Side-chain replacements in a nanobody against a DUF3783 protein

The target was a DUF3783 domain-containing protein from Coriobacteriales.

Target sequence: MPCAVLWGLPSDGEKGASVRAILHDMGVVTRTVTPEHLGDTAGACARLAGFRPAPMPYTGPSPECEEFVLLCGLSDAQVDEYLEKSREAGCVVPHKALLTKINRTWPLNLLMKAVVEEHERLN

Starting nanobody, numbered sequentially like the target: QVQLQESGGGLVQPGGSLRLSCAASGSIFSILAMGWYRQAPGKQREQVATIISKTFPNYADSVKGRFTISRDNAKNTVYLQMNSLKPEDTAVYYCNAALGFTIRGGDQSWGQGTQVTVSS

Structure prediction before any mutation:
């Protein structure tokens, strides 16, 4: 089942609600990450089978990015649709990634750090 | 366009040690993580160890305490020190470089693989 893991996008905020409305209309389940779970693997945050939450809460530094979207199990067409609709609605989240066989084993906070690093190099 | 060159595989007895090397060349400034994956016959390729953002190691549970990943940033080379080797560590070991995770540009590069055989 496709899902999106969301950081820094509270459901009671305008942007967080807009992002969720787009994803929900597309049949994509949303999952909100809280700070104590930033040390869970990306796969655990997406609730992939065989991935379990970290045994201890995250106590490291706050992520550099304020907002993050991890797209999991979407088809290429669905990814394109999300990108287009978020642009049209004015709720683009600059730091975003696809869940892959490589990054699903990474702690989410470190995946975010790598995405921020990549984004800074491209801009 | 990152090329990866692996070395250091071979045949070793149980309890022995090997050190794998992987040198990266090409567009090395685009590399966000490097690591080692392995594939035994009839099984899926699995993560062994990764250095994320050049400094943060991440290990599979099955190798924690026995394997150590390190990176020489001057040589753009990652190493996997494998100690206390067991027959179940027998596999082809592949170096991987993760080049991006953006929705439009996620990419990776793989080495050709090096065989590690742990056998009496």
């Amino acid at each position: 089942m496709p899902c999106a893991v969301l950081w820094g996008l509270p459901s009671d905020g305008e942007k967080g609600a807009s992002v969720r409305a787009i994803l929900h209309d597309m049949g994509v389940v949303t999952r909100t990450v809280t700070p104590e779970h930033l040390g869970d693997t990306a796969g655990a945050c997406a609730r992939l089978a065989g991935f379990r939450p970290a045994p201890m809460p995250y106590t490291g530094p706050s992520p550099e990015c304020e907002e993050f979207v991890l797209l999991c199990g979407l088809s290429d067409a669905q990814v394109d649709e999300y990108l287009e609709k978020s642009r049209e609605a004015g709720c683009v989240v600059p730091h975003k990634a696809l869940l892959t066989k490589i990054n699903r084993t990474w702690p989410l906070n470190l995946l975010m750090k790598a995405v921020v690093e990549e984004h800074e190099r491209l801009n | 366009q990152v090329q990866l060159q692996e070395s250091g595989g071979g045949l070793v007895q149980p309890g022995g040690s090997l050190r794998l090397s992987c040198a990266a060349s090409g567009s090395i400034f685009s590399i966000l993580a490097m690591g080692w994956y392995r594939q035994a016959p009839g099984k899926q390729r699995e993560q062994v160890a990764t250095i994320i953002s050049k400094t943060f190691p991440n290990y599979a549970d099955s190798v924690k305490g026995r394997f150590t990943i390190s990176r020489d940033n001057a040589k753009n080379t990652v190493y996997l020190q494998m100690n206390s080797l067991k027959p179940e560590d027998t596999a082809v070991y592949y170096c991987n470089a993760a080049l991006g995770f953006t929705i439009r540009g996620g990419d990776q590069s793989w080495g050709q693989g090096t065989q590690v055989t742990v056998s009496s």

All structures and binding effects described here were computed, and experiments would be needed to confirm them.

The first step, L32H + T102K, gave a large predicted loss in affinity. Binder residues L32 in CDR1 and T102 in CDR3 had both rested against the target's E118, with T102 also forming a backbone hydrogen bond to it. Lysine beside a glutamate might seem attractive, but the variant could not be placed reliably, so neither replacement could be singled out. The starting nanobody remained the working design.

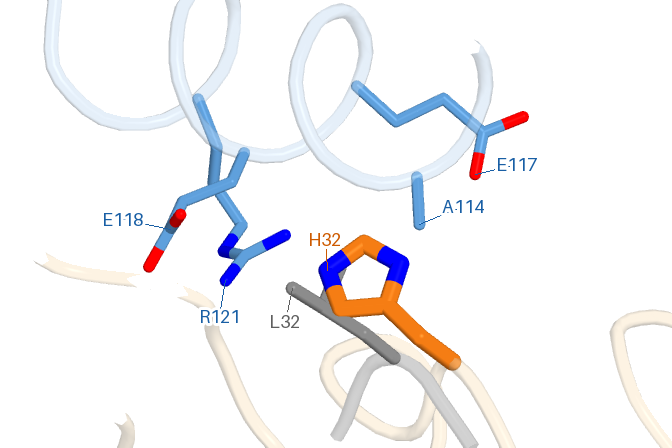
L32H near target A114, E117, E118 and R121, with the old side chain gray, the new one orange and target residues blue. The close-ups each come from a single predicted structure, whose polar contacts are dashed; the description keeps to bonds found in a majority of the models.

Compared with the working design, N58I + F101L was predicted to bind far better. In CDR2, binder N58 had hydrogen-bonded to the backbone of target T105, whereas isoleucine lay against target W106 and P107, whose rings suit a nonpolar neighbor. In CDR3, leucine at 101 lost phenylalanine's contact with target N103 but kept W106, L111, A114, V115 and the backbone hydrogen bond to E118. Either replacement may have improved the hydrophobic fit, and both were carried forward.

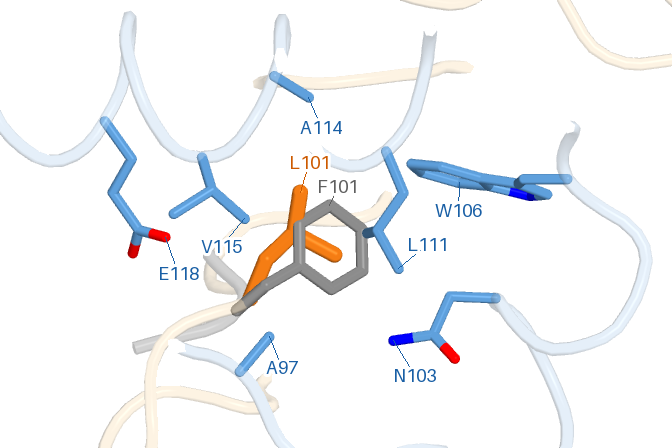
F101L among target N103, W106, L111, A114, V115 and E118.

G106P, in CDR3, made the nanobody bind much worse in the prediction. Neither residue touched the target consistently. Although some contacts appeared elsewhere, binder L101 lost target W106 and L111, and binder S30 lost its backbone hydrogen bond to target R121. Proline restricts the backbone far more than glycine does and probably distorted the loop. Glycine was kept.

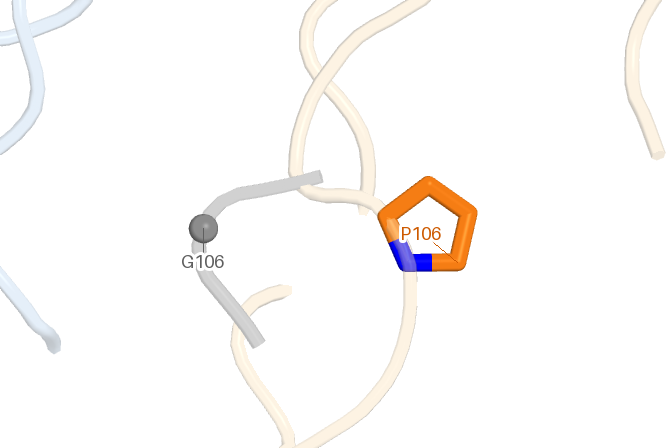
G106P, with the old binder laid onto the new pose and no target residue close enough to draw.

F29T + L32F, both in CDR1, appeared to compromise predicted binding. Threonine preserved the backbone hydrogen bond from binder position 29 to target R121. Phenylalanine at 32 reached target E117 and R121 as well as E118, but binder S30 lost its bond to R121. The larger ring may have displaced the loop, though its effect was not isolated. The pair was dropped.

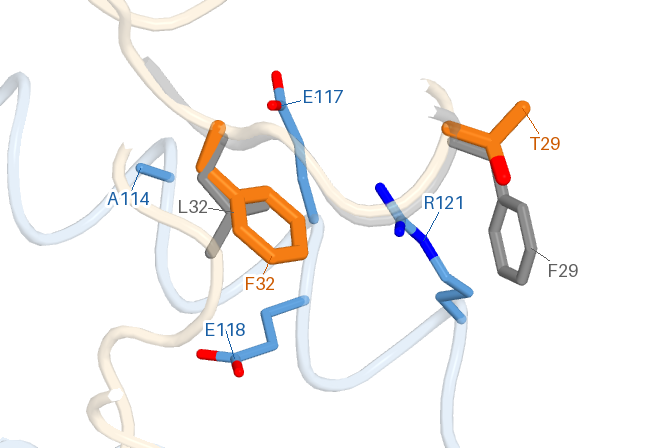
L32F and F29T beside target A114, E117, E118 and R121.

The CDR3 variant I103V showed a large loss in computed affinity. Binder I103 had occupied a mostly hydrophobic pocket formed by target L71, V79, L83, K96, A97 and L98. Valine, one carbon smaller, no longer reached L71 or V79, and the bond from binder S30 to target R121 disappeared. Poorer filling of the pocket may have contributed in this setting. The working design was unchanged.

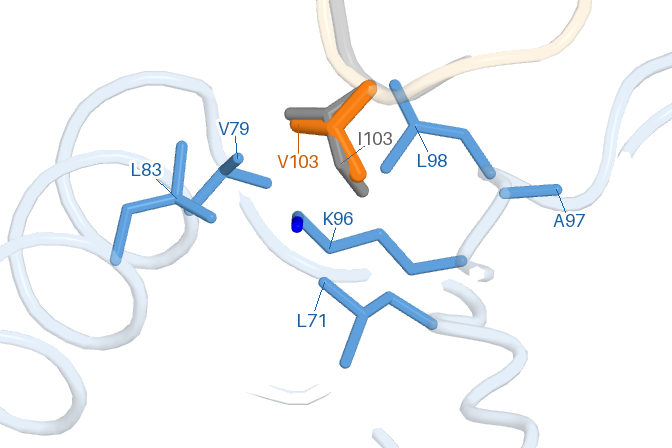
I103V among target L71, V79, L83, K96, A97 and L98.

Against that same working design, I103V + R104H was predicted to be better. Histidine gave up the salt bridge from binder R104 to target D80 and found no lasting partner. However, valine now reached target V79, and binder L101 gained a backbone-to-backbone hydrogen bond with target L98. Since valine alone had fared badly, the replacement at 104 seemed to matter here, perhaps by letting CDR3 settle differently. Both entered the working design.

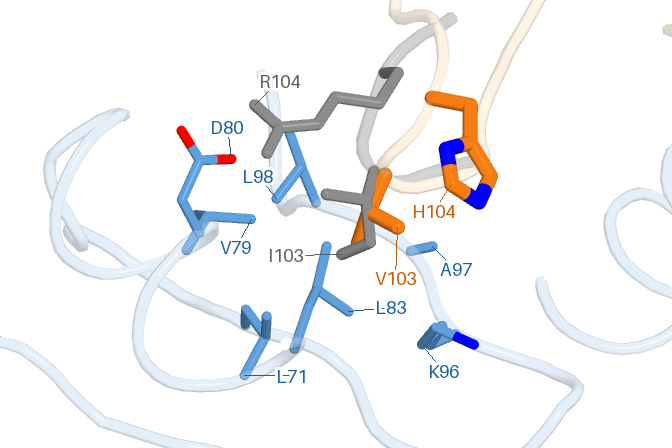
I103V and R104H near target L71, V79, D80, L83, K96, A97 and L98.

F29Y + S30H left the expected binding about the same. Binder F29 had only grazed target R121 in the working design, and tyrosine made fuller contact, while histidine at 30 lost serine's backbone hydrogen bond to that arginine. These CDR1 changes may have offset each other, and neither was retained.

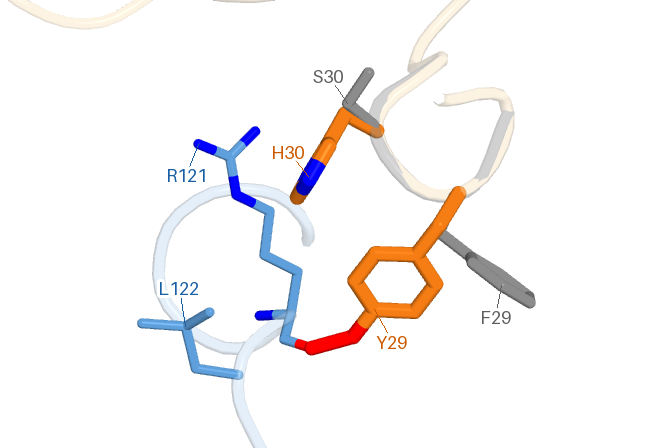
F29Y and S30H beside target R121 and L122.

In the model, F56Y + L101F appeared to weaken binding. Tyrosine at binder position 56 in CDR2 met target L110 and K113, as phenylalanine had. The pose shifted, however, and binder F101 moved into the pocket of target V79, L83, K96, A97 and L98, where binder V103 had been. The backbone hydrogen bonds from binder 101 and 102 to target E118 were lost, as was the one from 101 to target L98. This suggested that leucine suited the loop better, although F56Y could have contributed. The pair was discarded.

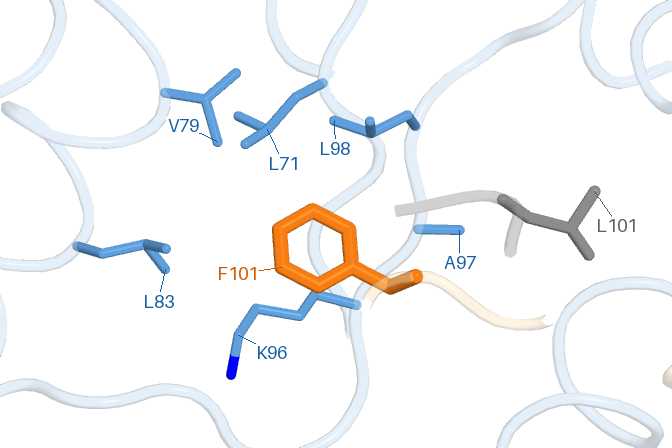
L101F near target L71, V79, L83, K96, A97 and L98, with the old binder laid onto the new pose.

For I52Y, the calculation gave a large drop in affinity. Binder I52 in CDR2 had fitted against target W106 and L110, and with tyrosine no dependable pose emerged. A long aromatic side chain was probably too bulky for this space, so isoleucine stayed.

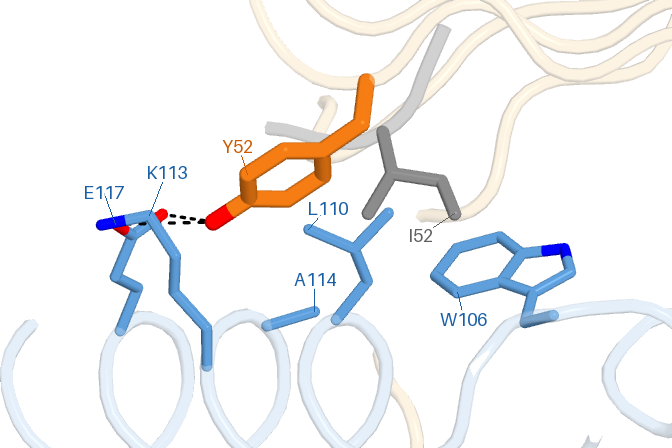
I52Y near target W106, L110, K113, A114 and E117.

L101I + T102A was predicted to be worse than the working design. Isoleucine kept leucine's hydrophobic partners on the target but lost the backbone pairing with target L98, possibly because branching close to the backbone changed the local geometry. Alanine kept the backbone hydrogen bond to target E118 without threonine's side-chain contact. Neither replacement was adopted.

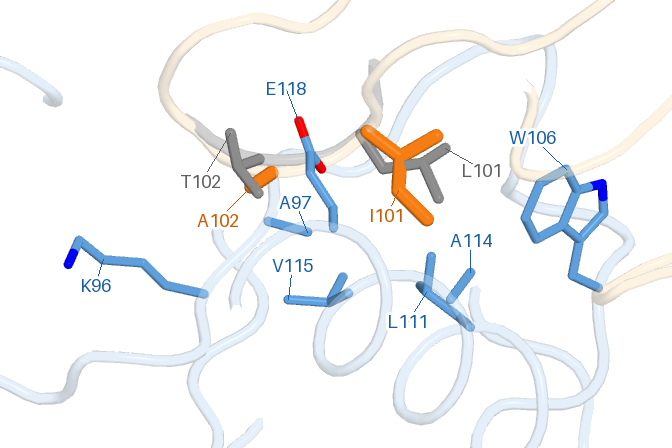
L101I and T102A near target K96, A97, W106, L111, A114, V115 and E118.

T102S made no appreciable difference to modelled binding. Like alanine, serine kept the backbone hydrogen bond to target E118 and gave up the packing against it, while binder I31 gained a backbone bond to target R121. Threonine's methyl group therefore seemed dispensable, hinting that the previous loss came from L101I, though alanine also lacks the hydroxyl. Threonine remained.

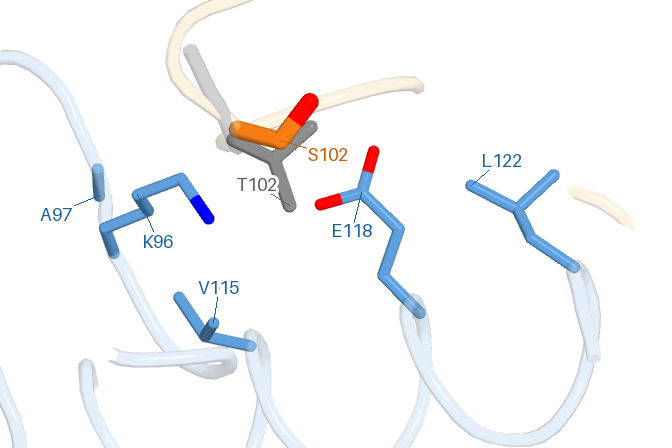
T102S near target K96, A97, V115, E118 and L122.

S30Y + G105S appeared to reduce predicted affinity. Binder Y30 exchanged a backbone hydrogen bond to target R121 for side-chain contact with it and a hydrogen bond to E117. In CDR3, binder S105 hydrogen-bonded to target E118, which glycine had only brushed. Binder V103 gained a backbone pairing with target K96, while binder L101 lost its pairing with L98. The contacts did not clearly explain the loss, and the pair was set aside.

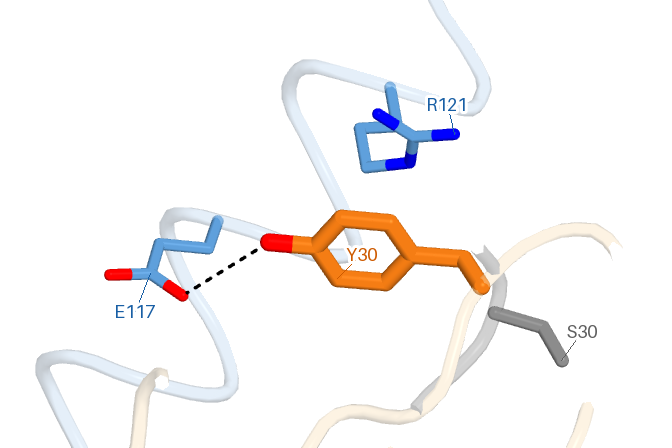
S30Y beside target E117 and R121.

The variant S30R + I58R brought a steep fall in computed affinity. Binder S30 had bonded to target R121, and binder I58 had covered target W106 and P107, but the variant had no reliable pose. Like charges near R121, or a charge replacing a nonpolar contact at 58, could each have been responsible. The working design stood.

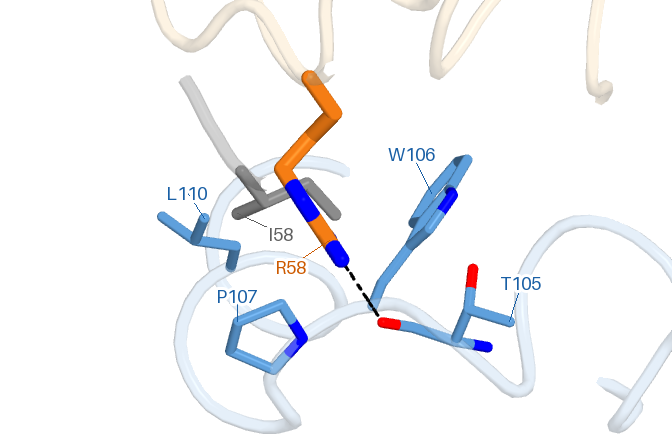
I58R near target T105, W106, P107 and L110.

Relative to the working design, S53H came out worse in the prediction. Binder S53 in CDR2 had touched target K113 and hydrogen-bonded to E117. Histidine did both and also lay against E117, so the contacts offered no clear explanation. Serine was kept.

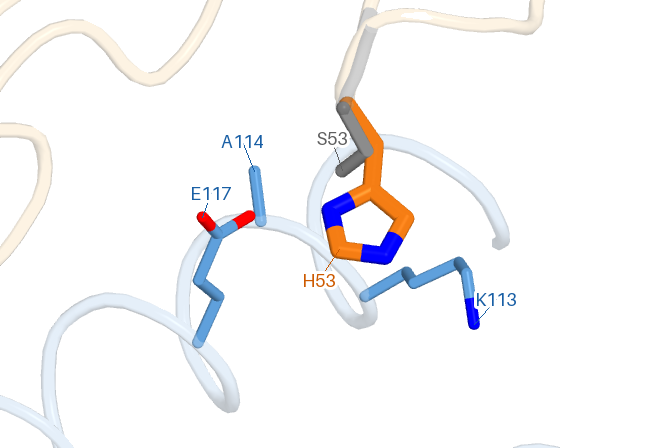
S53H beside target K113, A114 and E117.

V103Q made the nanobody a much poorer predicted binder. Valine had sat among target V79, L83, K96, A97 and L98, whereas glutamine held no stable contact. Binder L101 also lost its pairing with target L98, and binder T50 lost target W106. Burying a polar amide in a greasy pocket is costly, which probably kept glutamine out. Valine stayed.

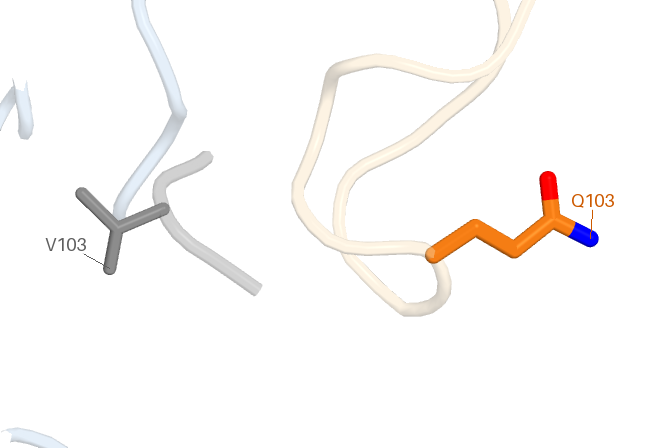
V103Q, with the old binder laid onto the new pose and no target residue near enough to show.

S53L appeared to boost modelled binding. Leucine gave up the hydrogen bond to target E117 but nestled against target K113, A114 and E117. Lysine and glutamate have nonpolar stems, which can form a hydrophobic patch with a neighboring alanine. Leucine probably suited that patch better than small serine or polar histidine, and it joined the working design.

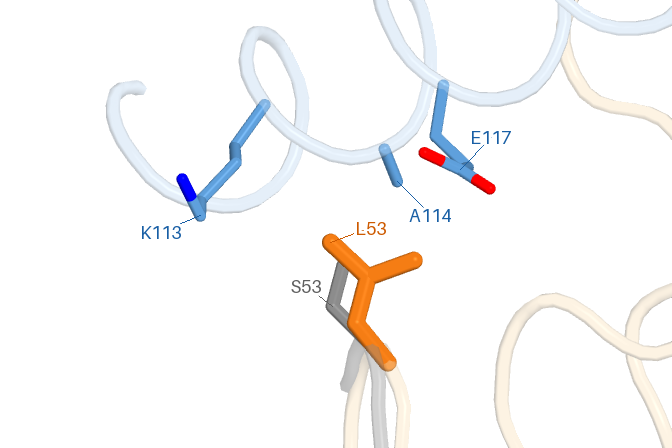
S53L against target K113, A114 and E117.

The reversion H104R produced essentially no change in predicted affinity. Binder H104 had no persistent partner, and arginine only skimmed target L122 without restoring the salt bridge to D80. Histidine's earlier advantage thus seemed to depend on context. It was nevertheless left in place.

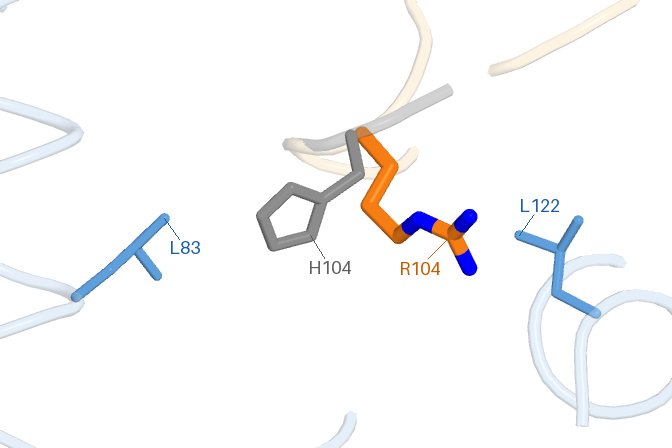
H104R near target L83 and L122.

The best design overall carried S53L + N58I + F101L + I103V + R104H. It had a confidently modelled interface and was predicted to bind far better than the starting nanobody.

Final sequence: QVQLQESGGGLVQPGGSLRLSCAASGSIFSILAMGWYRQAPGKQREQVATIILKTFPIYADSVKGRFTISRDNAKNTVYLQMNSLKPEDTAVYYCNAALGLTVHGGDQSWGQGTQVTVSS

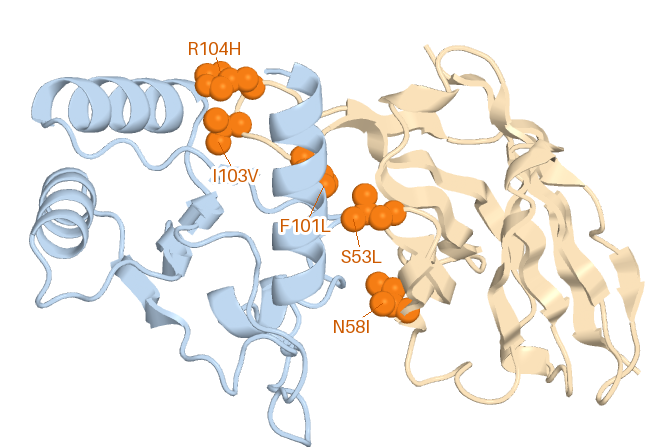
The final complex, with the target pale blue, the binder pale orange and side chains that differ from the start as orange spheres.

For this target, the predictions favored well-fitted nonpolar side chains. Target W106 was central, surrounded by binder A33, T50, I52, I58, A98 and L101, while binder framework residues Y37 and W110 covered target I102. The preferred CDR2 had isoleucine at 52 and 58, leucine at 53 against target K113, A114 and E117, and an aromatic ring at 56. The preferred CDR3 had leucine at 101 against target W106, L111, A114 and V115, a small residue such as threonine or serine at 102, and a branched hydrophobic residue at 103 in the pocket around target L83 and L98, with the merit of valine depending on context.

The predictions also favored preserving backbone hydrogen bonds to target L98, E118 and R121. They argued against tyrosine at binder 52, histidine at 53, glutamine at 103 and proline at 106, and less directly against rings at 32 and positive charges at 30, 58 or 102, which were tried only in pairs. Extra hydrogen bonds or salt bridges did not reliably improve predicted binding.